# Nanobody replacements at the interface with an Anaerococcus DUF3343 domain-containing protein

Target, the DUF3343 domain-containing protein from Anaerococcus: MDYIIYTFDSSNIAYLALDLIEKNSVRARLVPLLAEIDAGCGLCLRFEEKDREKVENIIEKSSLLYKERYRLIYKDRKPEVLNYDLS

Starting nanobody (numbered sequentially, not by an antibody scheme): QVQLQESGGGLVQAGGSLRLSCTASGRTIDIYLMGWFRQAPGKEREFVATVNVKGTVPDYADSVKGRFTISRDNAKNTVYLQMNSLKPEDTAVYYCAAYALNKDNSGEPSLYWGQGTQVTVSS

Computed backbone of the complex, before any changes:
Amino acid sequence: MDYIIYTFDSSNIAYLALDLIEKNSVRARLVPLLAEIDAGCGLCLRFEEKDREKVENIIEKSSLLYKERYRLIYKDRKPEVLNYDLS
Amino acid sequence: QVQLQESGGGLVQAGGSLRLSCTASGRTIDIYLMGWFRQAPGKEREFVATVNVKGTVPDYADSVKGRFTISRDNAKNTVYLQMNSLKPEDTAVYYCAAYALNKDNSGEPSLYWGQGTQVTVSS
Repeated sequence: MDYIIYTFDSSNIAYLALDLIEKNSVRARLVPLLAEIDAGCGLCLRFEEKDREKVENIIEKSSLLYKERYRLIYKDRKPEVLNYDLS
Repeated sequence: QVQLQESGGGLVQAGGSLRLSCTASGRTIDIYLMGWFRQAPGKEREFVATVNVKGTVPDYADSVKGRFTISRDNAKNTVYLQMNSLKPEDTAVYYCAAYALNKDNSGEPSLYWGQGTQVTVSS
């Protein structure tokens, strides 16, 4: 299962992002900061990679400010964080 | 559209205090998440603080936690940053920010910036 992670400068911005994404019919969660990610706050937005382009459009349309983006994959039940643009 | 204007910057000695204000015009801030960012010469703009629409949930960068307090007065259309125990590394241009979601695709941005106010902390 492959995921996308967006990081934010504050939890207030992360909650705003979750609300926006869910109102646009994308299932997402706020998850704790992973050890491999240098995020501005302790919460990140996670959603499935199949929704990558839909979320990109939502973010662009709203001009929501995020800090960084990553891909998250699981190999043998262990998380591995990859650069967003590795494809 | 909302326009943001910061004030209250200046020169202060280390250990001192300043209170920044950001007054909005064009729209009321009661629908915006409000925040403060800063940029020192040669560095990227960095997060300082945010406060939710109701003014009840502040969040701070680790470097300012315990020293800075964000607050808002929606009746005065103003957000504040109280800066105590200032250090030379707090020297920067401080920017006010307002976040809103544009749901009707009107072309309005979801993020507005002020012009900035200089804060200089001397040792």

All structures and binding outcomes described here were predicted by computation, and none was measured.

## Contacts across the three CDR loops

The Thr50Ile/Ser110Thr mutant had lower predicted affinity than the parent sequence, initially the starting nanobody. Thr50 in CDR2 had hydrogen-bonded to target Ser10 and Asn12 and packed against Ile13, while Ser110 in CDR3 had bonded to the backbone of target Ser62 and Leu64. Isoleucine lacks the hydroxyl needed at position 50, a plausible cause, but the mutant could not be placed reliably and the two effects were not separated.

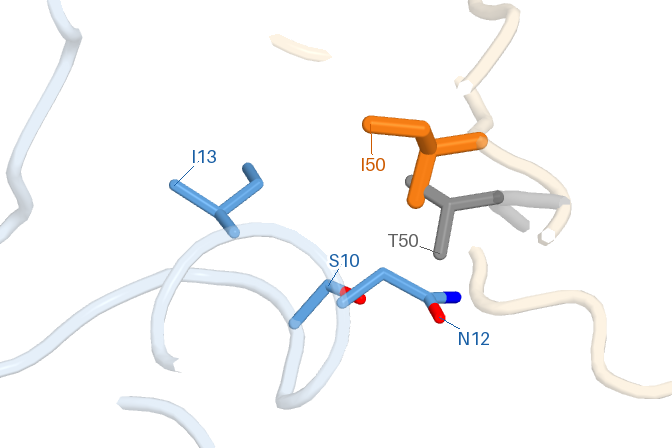
Thr50Ile beside target Ser10, Asn12 and Ile13, with the old side chain in gray, the new one in orange and target residues in blue. These views use one predicted model apiece and draw its polar contacts as dashes; a bond that most other predictions lack is treated as absent in the text.

Leu33Ile/Lys103His lowered predicted affinity. Leu33 in CDR1 had rested against target Asn12, whereas Lys103 in CDR3 had no consistent partner. Isoleucine branches closer to the backbone and may have fitted less well, although no dependable model of the complex was available to show this.

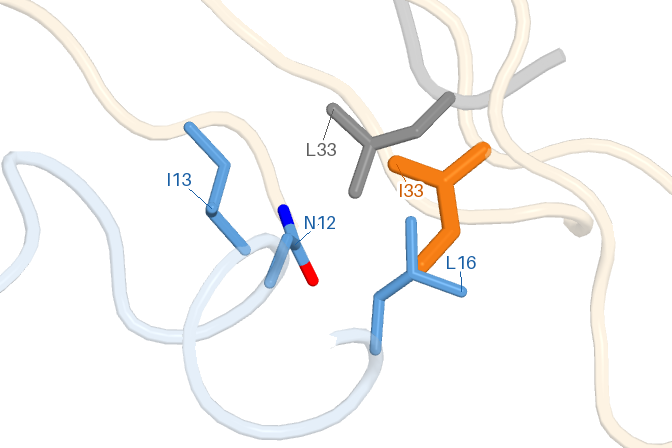
Leu33Ile with target Asn12, Ile13 and Leu16.

Gly107Thr left predicted affinity essentially unchanged and was not retained. Neither residue at this CDR3 position made lasting contact with the target, so the added side chain apparently had nothing to engage.

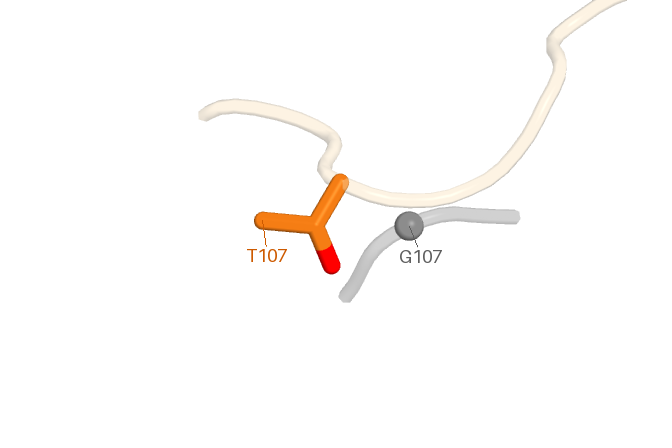
Gly107Thr, with the parent overlaid on the mutant pose and no target residue near enough to draw.

With Asn105Tyr in CDR3, predicted affinity was also about the same. Asn105 had no stable contact, while the tyrosine reached target Leu20, Asn24 and Ser62, and binder Phe37, Tyr99 and Leu111 gained packing in the target's Ser63–Leu65 loop. These additions did not explain the neutral outcome, and the parent sequence was kept.

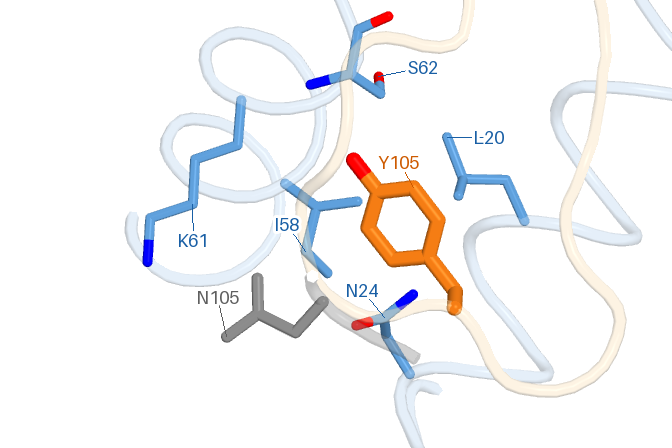
Asn105Tyr near target Leu20, Asn24, Ile58, Lys61 and Ser62, with the parent overlaid on the mutant pose.

Predicted affinity fell with Thr50Ile/Asn105Asp, whose binding orientation was uncertain. The mutant again lacked the hydroxyl that bonded to target Ser10 and Asn12, and it placed a negative charge at a position with no regular partner. The recurrence of Ile50 pointed to the lost hydroxyl, without proving it responsible.

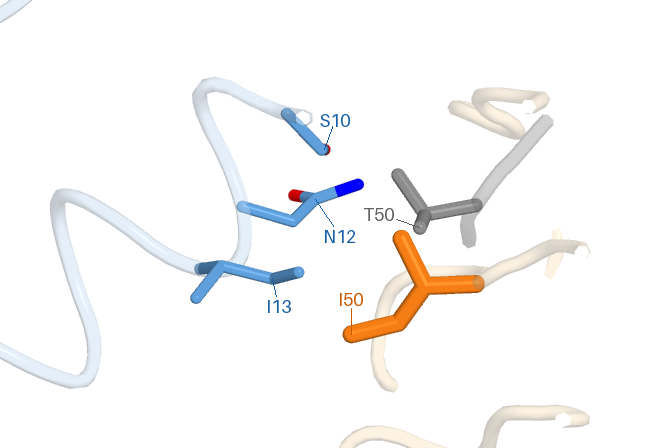
Thr50Ile with target Ser10, Asn12 and Ile13.

Leu101Met made little difference to predicted affinity and was not carried forward. Leu101 in CDR3 had packed against Leu16 and Leu20 on a target helix, and the more flexible methionine kept only Leu16. Binder Ser110 lost its bond to the target Ser62 backbone while framework Phe37 gained contact with target Leu65, so losses and gains may have balanced.

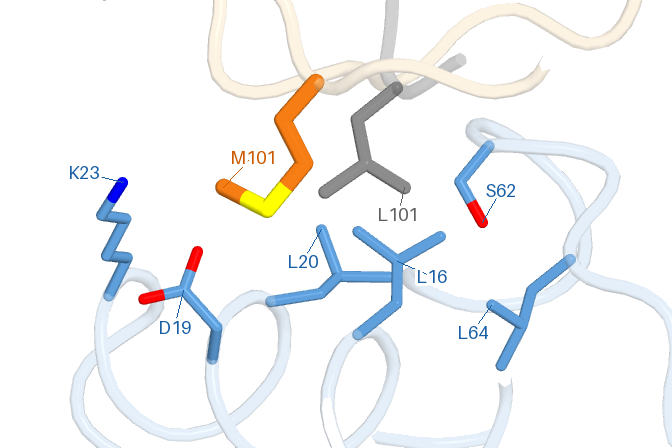
Leu101Met among target Leu16, Asp19, Leu20, Lys23, Ser62 and Leu64.

## CDR2 and the end of CDR3

Asn52Gln/Ser110Tyr gave lower predicted affinity. Asn52 in CDR2 had only grazed target Asn12, but Ser110 had lain close against target Ser62 and Ser63, bonding to the backbone there. A tyrosine ring may have been too bulky for that approach, though the mutant yielded no trustworthy pose and Gln52 could have contributed.

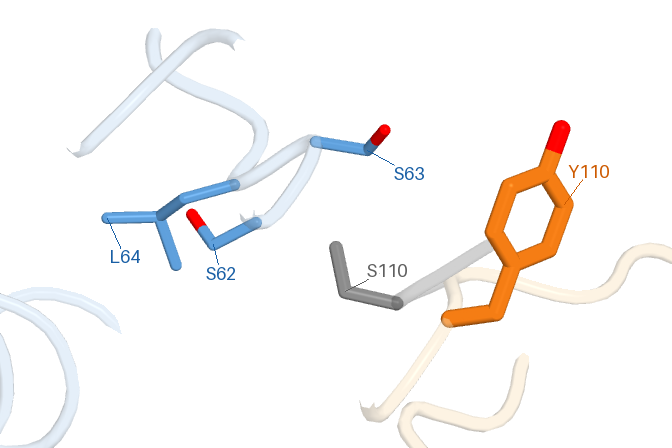
Ser110Tyr beside target Ser62, Ser63 and Leu64, with the mutant overlaid on the parent pose.

For Asn52Ser/Leu111Arg, predicted affinity was lower than that of the parent sequence. Leu111 in CDR3 had made a hydrophobic contact with target Leu65, which a charged arginine would be expected to suit poorly. That seemed a likelier cause than shortening the peripheral Asn52, but the mutant's contacts could not be established.

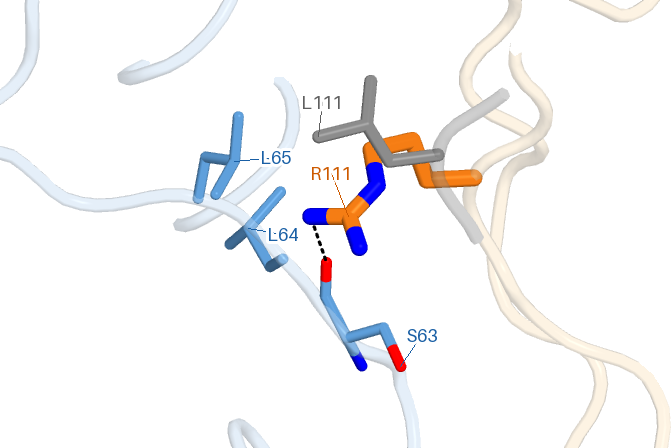
Leu111Arg with target Ser63, Leu64 and Leu65.

Thr50Pro/Asn52Thr lowered predicted affinity sharply and left the complex poorly defined. Proline cannot reproduce the Thr50 hydrogen bonds to target Ser10 and Asn12, and its ring may also have distorted the strand leading into CDR2. Any contribution from altering the marginal contact of binder Asn52 with target Asn12 remained unresolved.

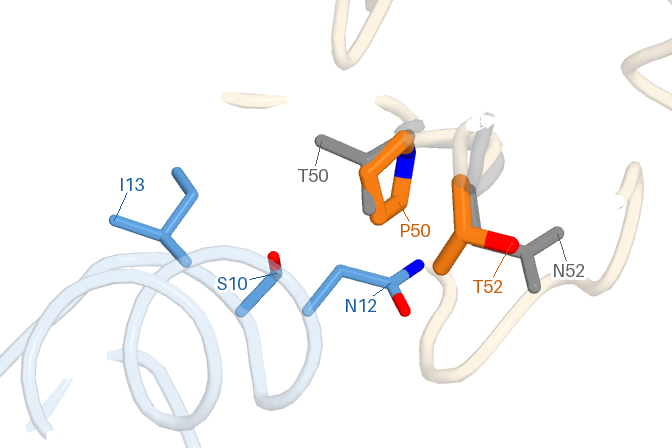
Thr50Pro/Asn52Thr near target Ser10, Asn12 and Ile13, with the mutant overlaid on the parent pose.

## CDR3 along the target helix

Tyr99Phe/Leu101Ile raised predicted affinity and became the parent sequence. Tyr99 in CDR3 had packed against target Ile13, and phenylalanine extended this to Leu16 and Leu65. Ile101 kept target Leu16 but exchanged Leu20 for Asp19. Elsewhere, binder Phe37 gained target Leu65 and binder Asp59 lost a hydrogen bond to target Ser11. Removing the tyrosine hydroxyl may have let the ring settle among nonpolar side chains, although neither replacement was tested alone.

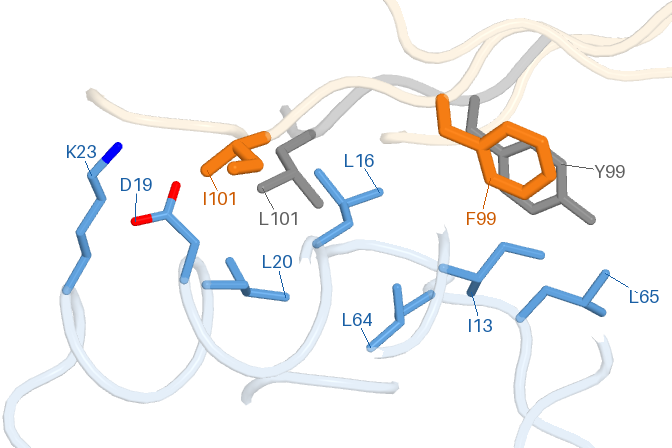
Tyr99Phe/Leu101Ile among target Ile13, Leu16, Asp19, Leu20, Lys23, Leu64 and Leu65.

Predicted affinity was higher with Gly107Thr/Pro109Leu, and both replacements were carried forward. Gly107 had only brushed target Lys61, and Pro109 target Lys61 and Ser62. Leu109 now packed against target Leu16, Leu20, Ser62 and Leu64, while Thr107 contacted target Asn24 and formed a backbone hydrogen bond with it. Binder Ser106 and Leu111 gained packing, and Ser110 lost its contacts with target Ser62. Because Gly107Thr alone had been neutral in the starting sequence, hydrophobic burial of Leu109 was the likelier source of the gain, though the two may have cooperated.

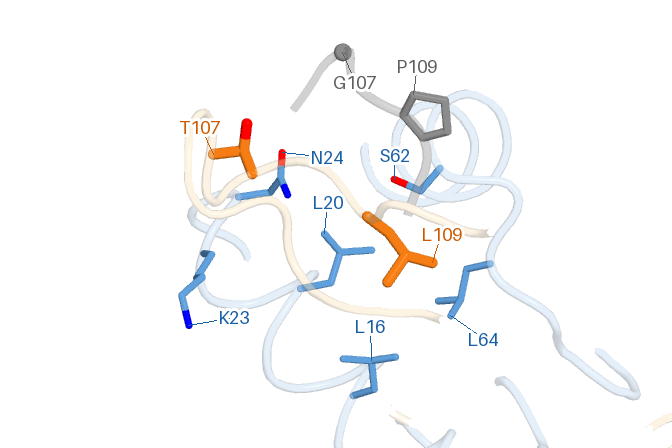
Gly107Thr/Pro109Leu near target Leu16, Leu20, Lys23, Asn24, Ser62 and Leu64, with the parent overlaid on the mutant pose.

Phe99Arg/Leu111His produced much lower predicted affinity, with no credible binding orientation. In the parent sequence, Phe99 lay against target Leu16 and Leu65, and Leu111 against target Ser63. Burying an arginine among leucines would be costly, and the more polar His111 may have added to the penalty.

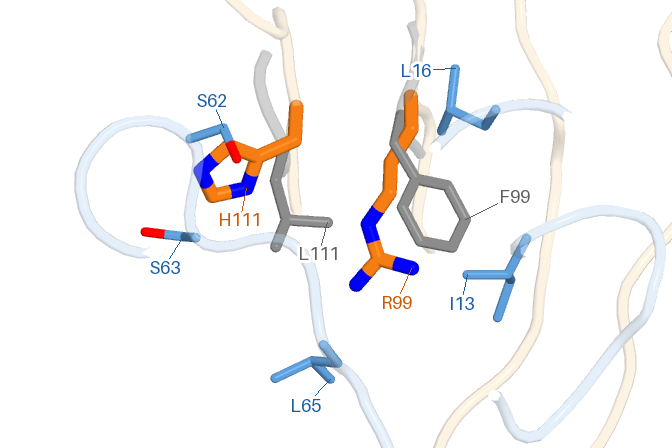
Phe99Arg/Leu111His with target Ile13, Leu16, Ser62, Ser63 and Leu65.

Ile101Tyr increased predicted affinity and was adopted into the parent sequence. Isoleucine had by then been packing against target Leu16, Leu20 and Lys23. Tyrosine preserved these contacts and added hydrogen bonds to target Asp19 and the Leu20 backbone, suggesting that a ring with a polar tip suited this partly hydrophobic, partly charged helix face. Binder Tyr32 also gained target Leu16 and Asp19, and Leu111 regained target Leu65, while binder Ser106, Thr107 and Leu109 gave up some packing.

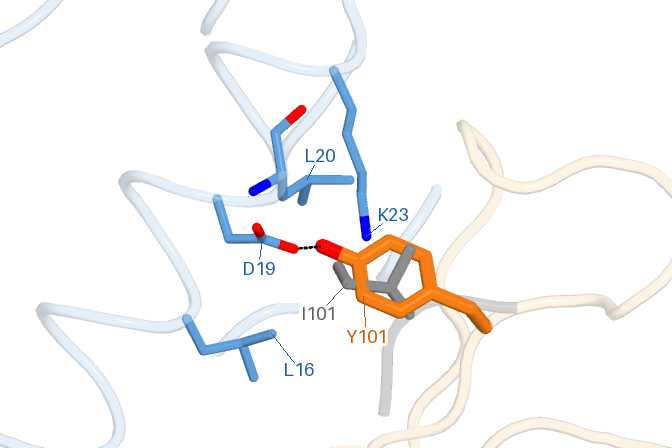
Ile101Tyr against target Leu16, Asp19, Leu20 and Lys23.

A large drop in predicted affinity accompanied Thr107Ser/Leu109Gly. The backbone hydrogen bond from position 107 to target Asn24 disappeared, as did the packing of position 109 on target Leu16, Leu20 and Ser62. Binder Tyr32 also lost its contacts. Glycine probably left a hydrophobic surface uncovered and loosened the loop, and new packing by binder Phe99, Tyr101 and Lys103 evidently did not compensate.

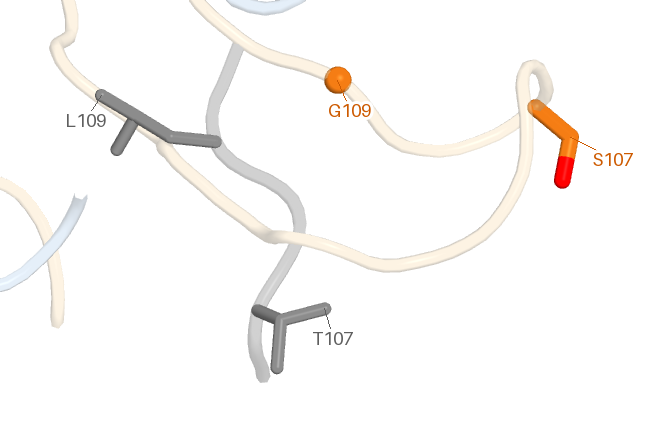
Thr107Ser/Leu109Gly, with the parent overlaid on the mutant pose and no target residue within drawing range.

The Tyr101Gln/Leu111Thr mutant had lower predicted affinity. Gln101 still hydrogen-bonded to target Asp19 but lacked the ring's packing on Leu16, Leu20 and Lys23 and its bond to the Leu20 backbone. Thr111 gained hydrogen bonds to the target Ser62 backbone and lost Leu65, and binder Tyr32 again disengaged. Polar contacts appeared to be a poor exchange for the lost packing.

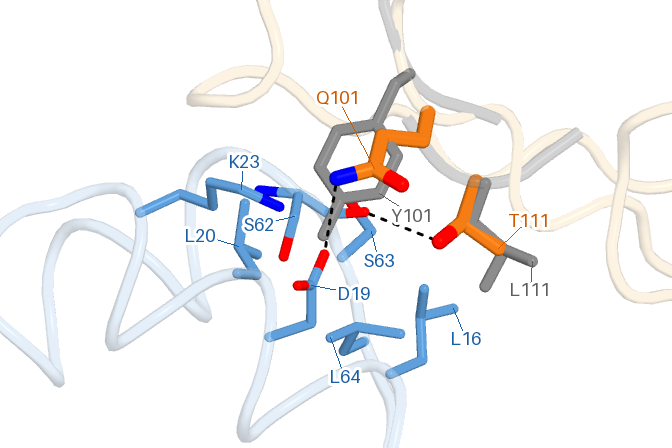
Tyr101Gln/Leu111Thr with target Leu16, Asp19, Leu20, Lys23, Ser62, Ser63 and Leu64.

## CDR1 and CDR3 around target Leu16

Tyr32His reduced predicted affinity. Tyr32 in CDR1 had covered target Leu16 and Asp19, whereas histidine reached only Leu16. Although binder Leu33 also came into contact with that leucine, the smaller, more polar ring seemed to cover the helix less effectively.

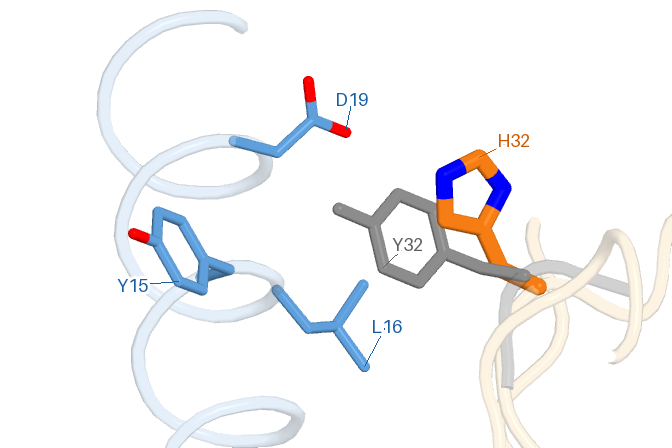
Tyr32His beside target Tyr15, Leu16 and Asp19.

Predicted affinity was far lower for Tyr101Ala. Alanine made only glancing contact with target Lys23, losing the tyrosine's packing and its hydrogen bonds to target Asp19 and Leu20. Binder Tyr32 lost its contacts too, and Phe99 shifted from target Leu64 to Leu65. This single replacement suggested that Tyr101 both gripped the helix and helped position its neighbors.

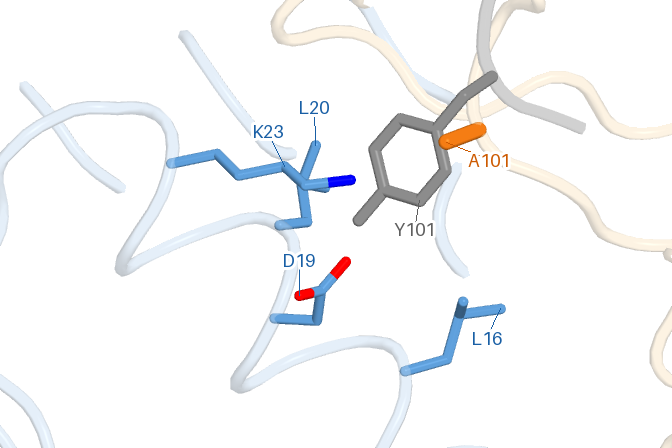
Tyr101Ala with target Leu16, Asp19, Leu20 and Lys23.

Leu109Ser caused a steep decline in predicted affinity. The leucine had packed against target Leu16, Leu20 and Ser62, while serine merely skimmed target Lys61, Ser62 and Ser63. Binder Tyr32 again lost contact, and Phe99 exchanged target Leu64 for Leu65. With Thr107 still present, the result isolated position 109 and supported a need for hydrophobic bulk there.

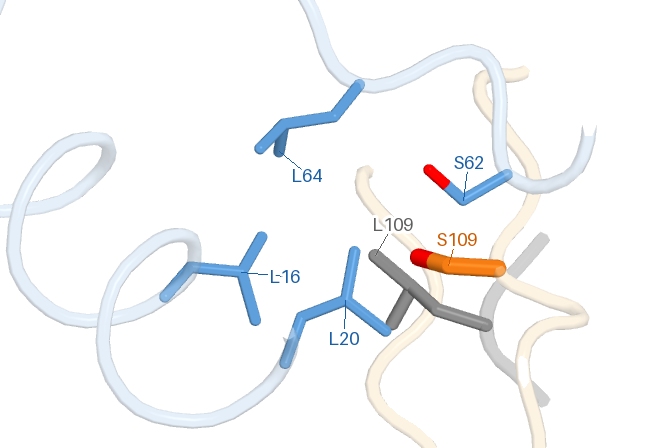
Leu109Ser with target Leu16, Leu20, Ser62 and Leu64.

Tyr32Asp/Tyr101Ile showed lower predicted affinity than the parent sequence. Asp32 scarcely reached target Leu16 and brought a negative charge near target Asp19. Ile101 packed only on target Leu16, without the tyrosine's hydrogen bonds. Binder Thr107 regained packing on target Asn24, but this apparently could not offset the loss of both rings.

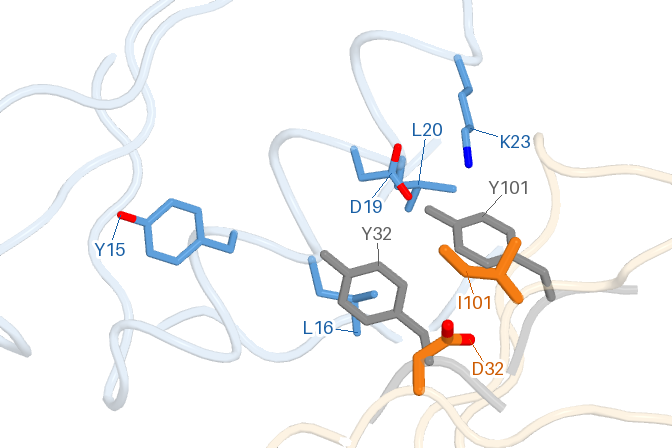
Tyr32Asp/Tyr101Ile near target Tyr15, Leu16, Asp19, Leu20 and Lys23.

## The whole interface

The best design carried Tyr99Phe/Leu101Tyr/Gly107Thr/Pro109Leu, all in CDR3. Its predicted affinity was far higher than that of the starting nanobody, and its interface was modelled with confidence.

Final nanobody: QVQLQESGGGLVQAGGSLRLSCTASGRTIDIYLMGWFRQAPGKEREFVATVNVKGTVPDYADSVKGRFTISRDNAKNTVYLQMNSLKPEDTAVYYCAAFAYNKDNSTELSLYWGQGTQVTVSS

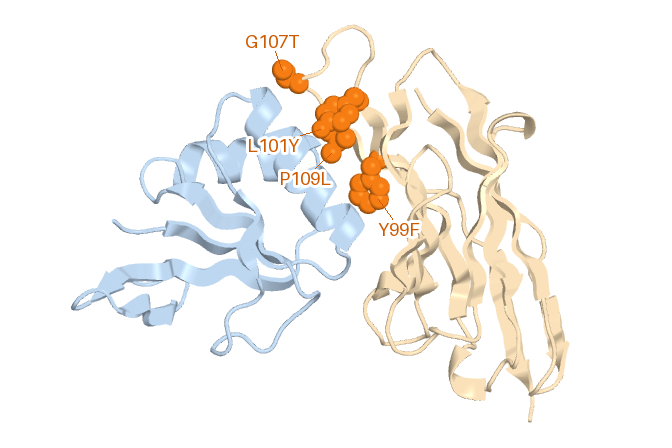
The final complex, with the target in pale blue, the binder in pale orange and side chains that differ from the start as orange spheres.

The predictions favored covering the target's Ile13, Leu16 and Leu20 helix face with large side chains. The clearest preferences were for tyrosine at binder position 101, combining packing with hydrogen bonds, leucine at 109, and tyrosine at 32 over target Leu16 and Asp19. Nonpolar Phe99 bridged the helix and target Leu64, while binder Phe37, Leu111 and Trp113 packed against target Leu65.

Polar contacts bordered this core. Binder Thr50, Asp59 and the Val57 backbone hydrogen-bonded to target Ser10–Asn12, supported by packing from binder Leu33 and Phe47. Binder Thr107 made a backbone bond with target Asn24, and binder Glu108 formed a salt bridge with target Lys61.

The predictions disfavored shrinking the side chains at binder positions 32, 101 or 109. On the weaker evidence of paired replacements, they also argued against removing the Thr50 hydroxyl, enlarging Ser110, or putting charged or polar residues at 99 and 111. Extra contact alone, as at position 105, brought no predicted benefit, and the favored side chains were those that covered the target's leucines while keeping the nearby hydrogen bonds.